The target is the epsilon subunit of bacterial F1 ATP synthase.

Target sequence: MRVKILLPTSIFLDQEVRKIVAEGMGGSFCLLPRHIDYTNALVPGIVTLESDDGQIAYYAVSEGILVKIGHQVLISVRDAVRGDTLEELKQAVDNQFLQSMKQEEASRTALKKLEADTIRRFMELGERVR

Starting minibinder: HESEEERRRRRKFRSPLLPFIAKVKKKIRRVKKKIKANGDDDPEDQRELAFLQQQLKILEDALEEVDAQ

Modelled complex:
Amino acid sequence: MRVKILLPTSIFLDQEVRKIVAEGMGGSFCLLPRHIDYTNALVPGIVTLESDDGQIAYYAVSEGILVKIGHQVLISVRDAVRGDTLEELKQAVDNQFLQSMKQEEASRTALKKLEADTIRRFMELGERVR
Amino acid sequence: HESEEERRRRRKFRSPLLPFIAKVKKKIRRVKKKIKANGDDDPEDQRELAFLQQQLKILEDALEEVDAQ
Repeated sequence: MRVKILLPTSIFLDQEVRKIVAEGMGGSFCLLPRHIDYTNALVPGIVTLESDDGQIAYYAVSEGILVKIGHQVLISVRDAVRGDTLEELKQAVDNQFLQSMKQEEASRTALKKLEADTIRRFMELGERVR
Repeated sequence: HESEEERRRRRKFRSPLLPFIAKVKKKIRRVKKKIKANGDDDPEDQRELAFLQQQLKILEDALEEVDAQ
């Protein structure tokens, strides 16, 4: 499936991938090419892309939207940053979140849940990916 | 029957797009109201408007694609 990450003024990324993991309003979700058409509001968090050759790349994104129609996925966010590791990107998300944190108490709870869920899923994915 | 279920699921996908469009339109009106009060910050509000207009176009194009079947 073809994913495009769009910033207000530019295309941040445009490539073929076989798996997308992102953070939506209802929690983490995963998209594969065969998934039905889908839309979600994104919260500040990590988008994980797996290329067709199995390479995994991590991106920190701001809040935005995701729309999947057929094999095309459009992600519109205010900012995006690529990182080499999950730890590096968690800091980027936390810094972004801290600037907005005075607006919402729920953000602290969501970050704690995201950290716990990310660790669990990383361990599960690490076992399955061979 | 399986095809019918898939068609129903696609129609249900169209339904969630409309609330997103409405929310983005509401945010655009809010930012335009700030700009009209004027005064201010021109660059920050203009960037926000452009961002929201881009999101609206993405959502409306998606709705058009679904309607075209």

All structures and binding effects described here are predicted by computation, and none has been measured experimentally.

## Trial 1: A62L

A62L enlarges an alanine in the binder's second helix that touches target Ile69. Predicted binding to the target is lower, and the starting design remains the parent. No reliable binding arrangement emerges, so the new contacts are unknown, but leucine may be too bulky here.

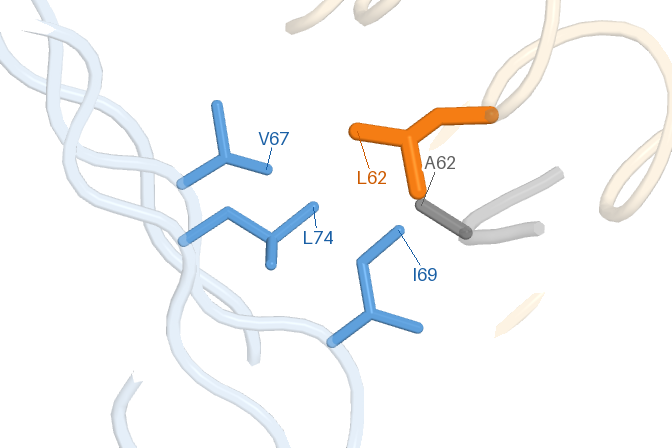
A62L near target Val67, Ile69 and Leu74, with the old side chain gray, the new one orange and target residues blue. These views use one predicted model apiece and draw its polar contacts as dashes; the description keeps to bonds found in a majority of the models.

## Trial 2: L17F

L17F replaces a first-helix leucine resting against target Thr39. The variant's predicted affinity is maintained, and the parent is kept. Phenylalanine reaches target Val67 and Ile69 instead, apparently trading one nonpolar contact for a comparable one.

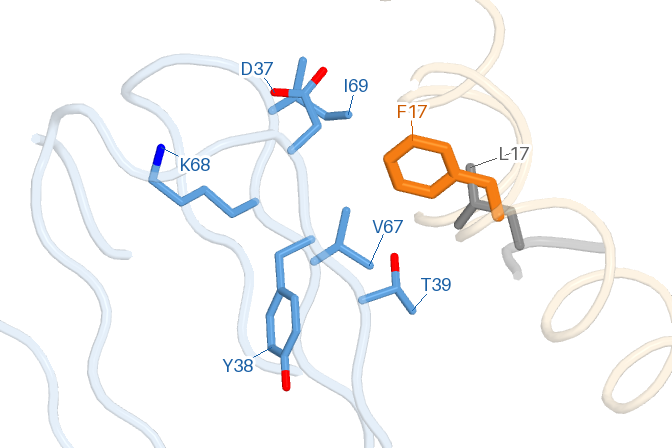
L17F near target Thr39, Val67 and Ile69.

## Trial 3: E65R

E65R reverses the charge of a second-helix residue lying against target Ile69. The variant's modelled hold is neither firmer nor looser, so the parent stands. Arginine also touches Ile69, suggesting that this contact uses the side chain's aliphatic portion regardless of charge.

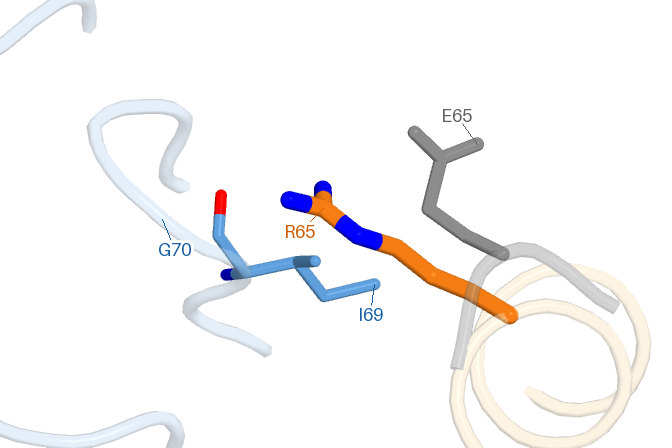
E65R beside target Ile69 and Gly70.

## Trial 4: Q55N

Q55N shortens a second-helix glutamine that contacts target Ile65. The interface is predicted to be more stable, and the variant becomes the parent. Asparagine keeps that contact and adds a hydrogen bond to target Ser76, which the shorter side chain probably suits better. Binder Arg47 also gains a salt bridge with target Asp79.

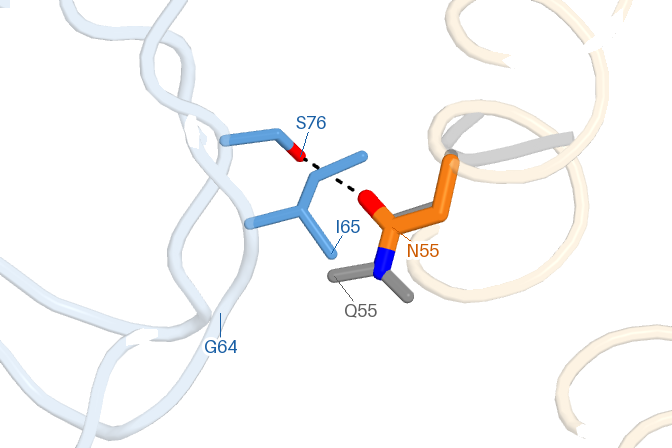
Q55N near target Gly64, Ile65 and Ser76.

## Trial 5: P16K

P16K replaces a first-helix proline that only grazes target Thr39. Predicted binding is much higher, and the replacement is carried forward. The contacts do not explain this: lysine also just grazes Thr39, and the bridge from binder Arg47 to target Asp79 disappears. Proline disrupts helical hydrogen bonding, so its removal may steady the helix.

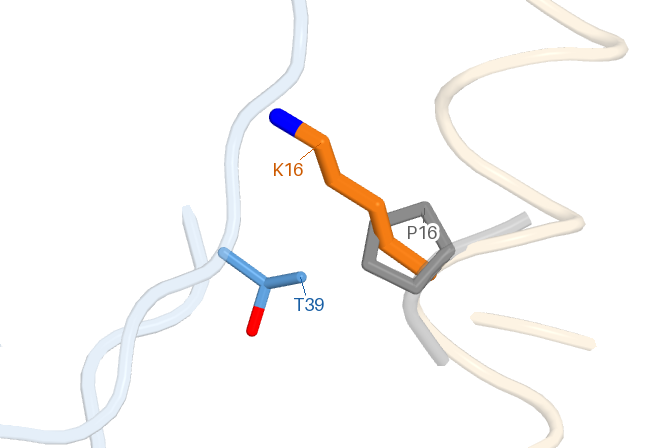
P16K beside target Thr39.

## Trial 6: I58K

I58K puts a charge in place of a second-helix isoleucine nestled against target Ile65, Val67 and Leu74. Predicted affinity decreases sharply, and the parent is retained. Of these partners, lysine keeps only Leu74. Binder Arg47 also loses target Pro8 and Arg78, and binder Gln54 loses target Leu6. This hydrophobic patch probably accommodates a charge poorly.

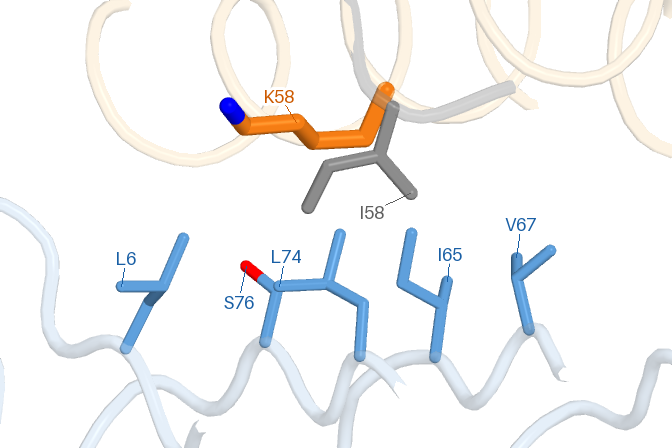
I58K among target Ile65, Val67 and Leu74.

## Trial 7: F20V, E48A and N55Q

F20V shrinks a first-helix residue covering target Asn40, Ala41 and Ile65. In the second helix, E48A replaces the salt-bridge partner of target Arg78, and N55Q restores glutamine where asparagine bonds to target Ser76. The modelled hold is far looser than that of the parent, which stays.

The binder moves, Val20 scarcely reaches Ile65, and the salt bridge and hydrogen bond are gone. Trial 4 suggests that N55Q contributes, but the loss cannot be apportioned.

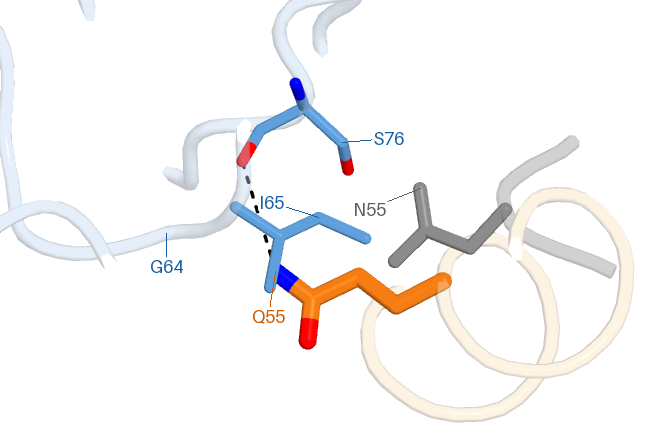
N55Q near target Gly64, Ile65 and Ser76.

## Trial 8: K16R, A50V and F51P

K16R and A50V alter residues that brush target Thr39 and Pro8, respectively. F51P replaces a second-helix ring set against target Pro8, Gly64, Val77 and Arg78. The modelled interface is less stable, so the parent is unchanged.

Arg16 reaches target Tyr38 and bonds to the Thr39 backbone, while Val50 still only brushes Pro8. Pro51 loses Gly64 and Val77, the binder shifts, and its Arg47 and Glu48 disengage from Arg78. Exchanging a broad ring for a helix breaker is a plausible cause, though it is not tested alone.

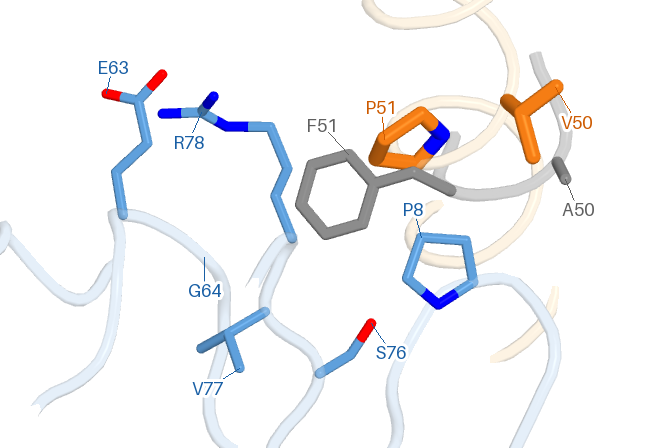
F51P and A50V near target Pro8, Gly64, Val77 and Arg78.

## Trial 9: A62W

A62W puts tryptophan at the alanine facing target Ile69. Predicted binding is much lower, and the parent is kept. The ring reaches target Thr39, Val67 and Ile69, but the binder is displaced and its Arg9 leaves target Ile36. Together with A62L, this suggests there is little room here.

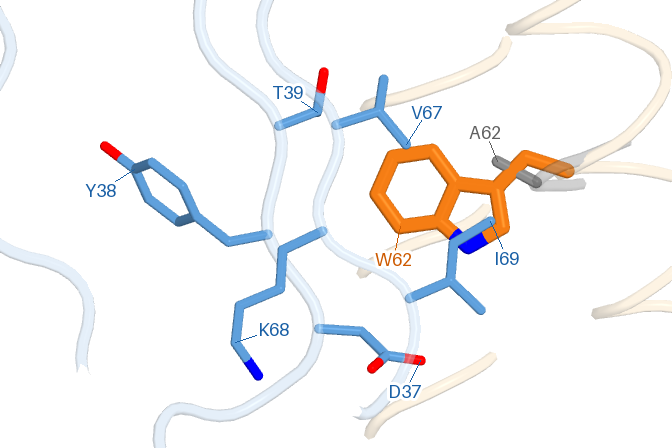
A62W near target Thr39, Val67 and Ile69.

## Trial 10: L17M, R47H and L59A

L17M changes the leucine on target Thr39. In the second helix, R47H replaces an arginine that touches target Pro8 and bonds to the Arg78 backbone, and L59A trims a leucine on target Ile65. Predicted affinity is maintained, and the parent stays.

Met17 adds Ile65, His47 touches Pro8 and Arg78 without the bond, and Ala59 has no lasting contact. The binder repositions, gaining and losing contacts around Thr39, Ala41, Ile65 and Ile69 of the target, and these changes may cancel.

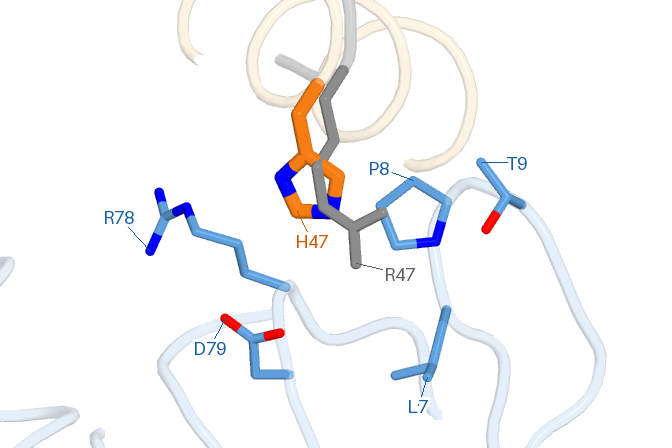
R47H near target Pro8, Thr9 and Arg78.

## Trial 11: R47Q

R47Q alone replaces the arginine engaging target Pro8 and the Arg78 backbone. The modelled hold is neither firmer nor looser, leaving the parent in place. Glutamine makes only a glancing contact with Pro8, so the arginine's interactions appear dispensable.

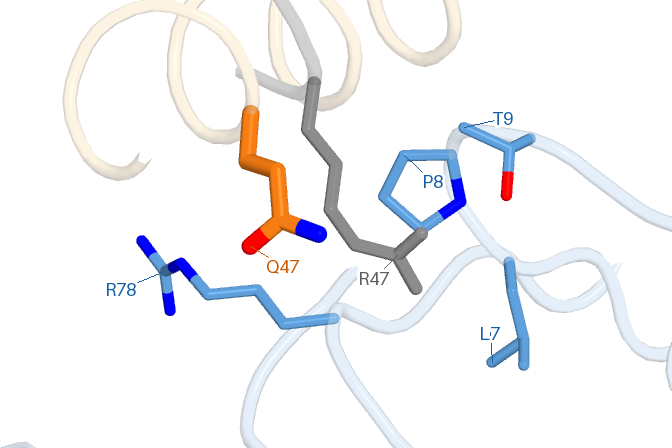
R47Q near target Pro8 and Arg78.

## Trial 12: E48Q

E48Q neutralizes the glutamate paired with target Arg78. The interface is predicted to be as stable as before, and the parent is retained. Glutamine hydrogen-bonds to Arg78, while binder Arg47 regains its bridge to target Asp79. These interactions may offset the lost ion pair.

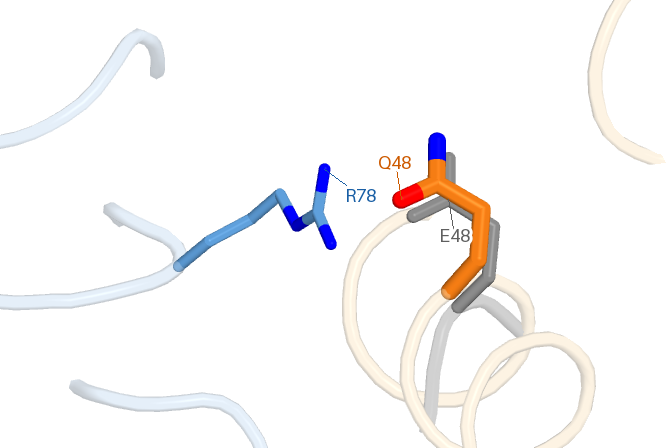
E48Q facing target Arg78.

## Trial 13: Q54R

Q54R replaces a second-helix glutamine that lies on target Leu6 and hydrogen-bonds to Ser76 and the Leu7 backbone. Predicted binding is steady, so the parent stands. Arginine preserves the Leu6 and Leu7 interactions but not the Ser76 bond, which seems to matter little from this position.

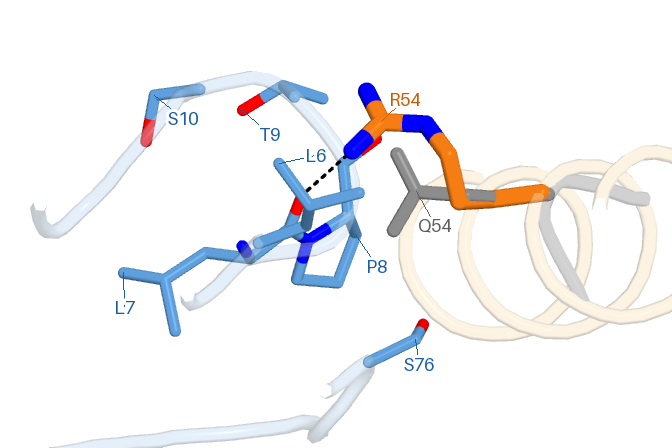
Q54R near target Leu6, Leu7 and Ser76.

## Trial 14: N55W

N55W enlarges the asparagine that touches target Ile65 and bonds to Ser76. Predicted affinity decreases greatly, and the parent is kept. Tryptophan contacts target Glu63, Gly64 and Ile65 and still bonds to Ser76, yet the binder shifts and its Arg47 leaves target Pro8 and Arg78. The ring's bulk probably disturbs the seating of the helix.

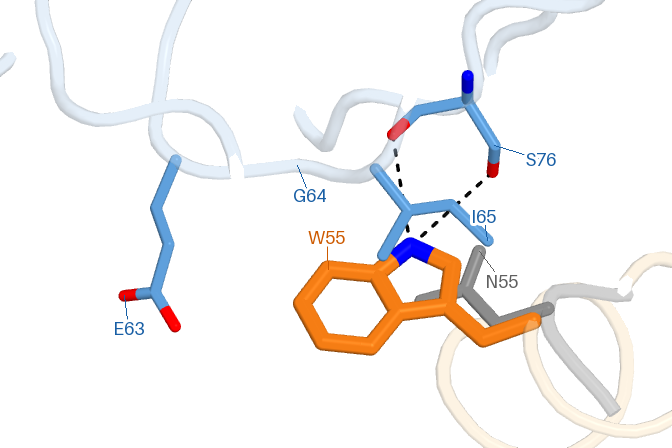
N55W among target Glu63, Gly64, Ile65 and Ser76.

## Trial 15: L17H, F20Y and Q54F

L17H and F20Y add polar groups to residues facing target Thr39 and Asn40, respectively, while Q54F replaces the glutamine bonded to target Leu7 and Ser76. The modelled hold is neither firmer nor looser, and the parent stays.

His17 hydrogen-bonds to Thr39 and Tyr20 to Asn40, whereas Phe54 keeps only target Leu6. Binder Arg47 loses target Pro8 and Arg78. Gains along the first helix may balance losses along the second.

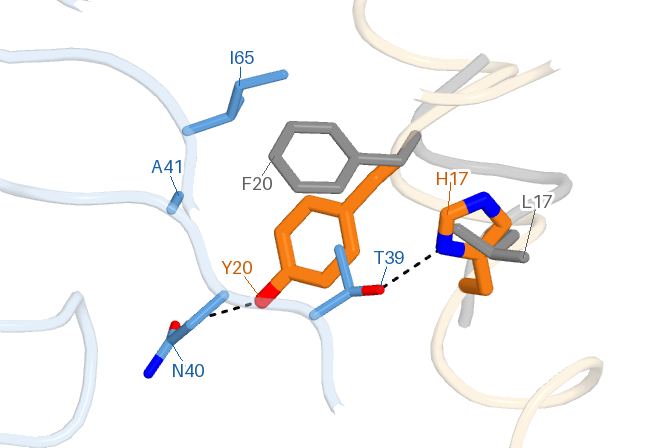
F20Y and L17H near target Thr39, Asn40 and Ala41.

## Trial 16: F13R, E48K and L59S

F13R replaces a first-helix ring lying across target Asp37, Tyr38, Thr39 and Ile69. E48K reverses the charge facing target Arg78, and L59S replaces the leucine on target Ile65. The modelled interface is far less stable, so the parent is unchanged.

Arg13 retains only Asp37, Lys48 has no lasting partner, and Ser59 scarcely meets Ile65. The binder shifts, withdrawing other second-helix residues from Ile65 and Ile69. Lost hydrophobic coverage and charge repulsion could both contribute.

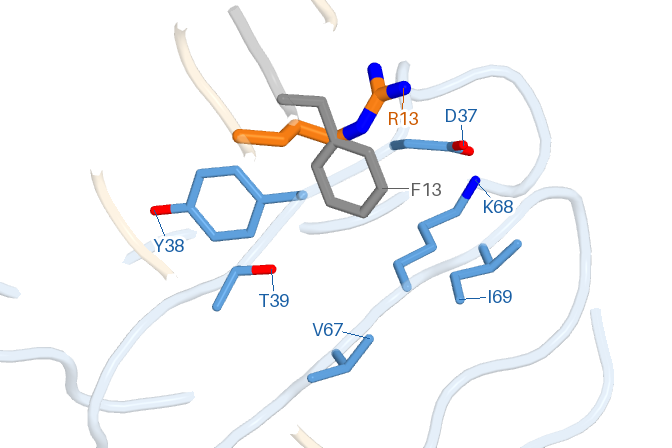
F13R near target Asp37, Tyr38, Thr39 and Ile69.

## Trial 17: N55S

N55S shortens the asparagine engaging target Ile65 and Ser76. Predicted binding is steady, and the parent is retained. Serine preserves both interactions, consistent with a preference for a compact polar side chain.

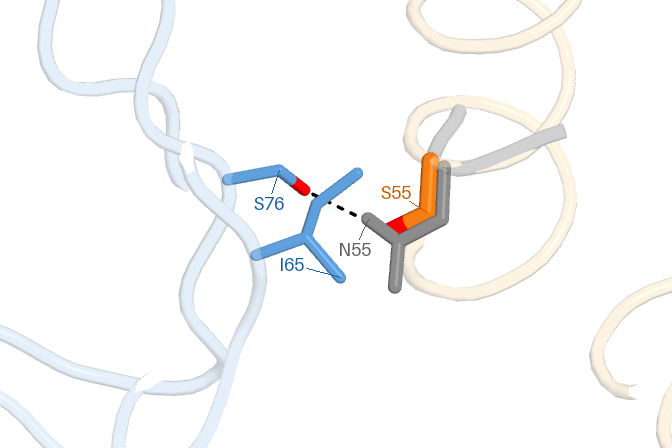
N55S beside target Ile65 and Ser76.

## Trial 18: K12R, P19G and R47Y

K12R and P19G alter first-helix residues with no persistent target contact, and R47Y replaces the arginine at target Pro8 and Arg78. Predicted affinity increases, and all three replacements are adopted.

Tyr47 keeps the Pro8 contact and the bond to the Arg78 backbone while also lying against target Thr9 and Arg78. Arg12 and Gly19 remain out of contact, but binder Lys16 settles onto target Thr39. The ring's broader coverage may help, as may removing another helical proline, but no variant separates these effects.

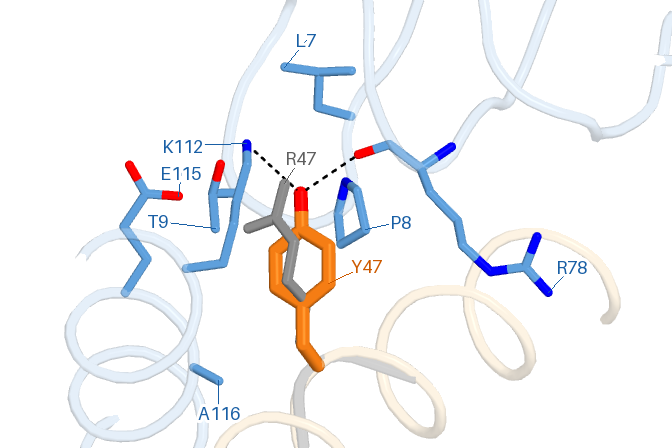
R47Y near target Pro8, Thr9 and Arg78, with the old binder superimposed on the new pose.

## Final design and target preferences

The best design carries K12R, P16K, P19G, R47Y and Q55N. It has a confidently modelled interface and is predicted to bind far better than the starting design.

Final sequence: HESEEERRRRRRFRSKLLGFIAKVKKKIRRVKKKIKANGDDDPEDQYELAFLQQNLKILEDALEEVDAQ

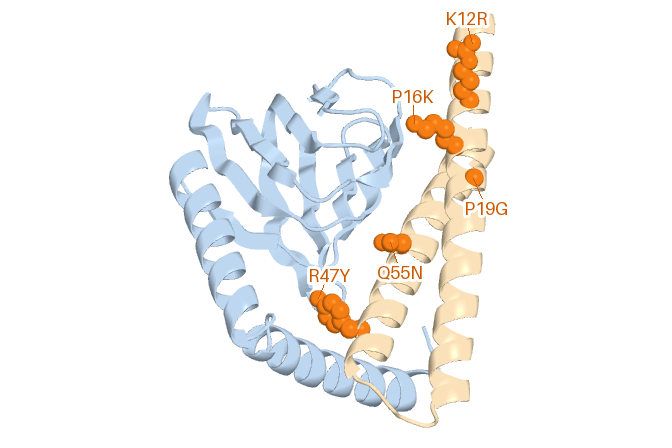
The final complex, with the target pale blue, the binder pale orange and side chains that differ from the start as orange spheres.

The predictions favor hydrophobic coverage of the target's strands, most clearly by binder Ile58 on target Ile65, Val67 and Leu74. Aromatic binder residues surround this patch: Phe13 on target Asp37 to Thr39 and Ile69, Phe20 on Thr39 to Ala41, and Phe51 on Pro8, Gly64, Val77 and Arg78. These rings look worth keeping, although they are only replaced in combinations.

Binder position 55 favors asparagine or serine, compact enough to fit while bonding to target Ser76. Position 48 accepts glutamate or glutamine opposite target Arg78. Lysine at 16 is much preferred to proline, and tyrosine at 47 belongs to a favorable combination. Positions 17, 54 and 65 tolerate varied side chains.

The predictions disfavor lysine at binder position 58, bulk at 55 or 62 and, less certainly, proline at 51 or a positive charge at 48. Added contacts do not appear to compensate for a side chain that pushes the binder out of place.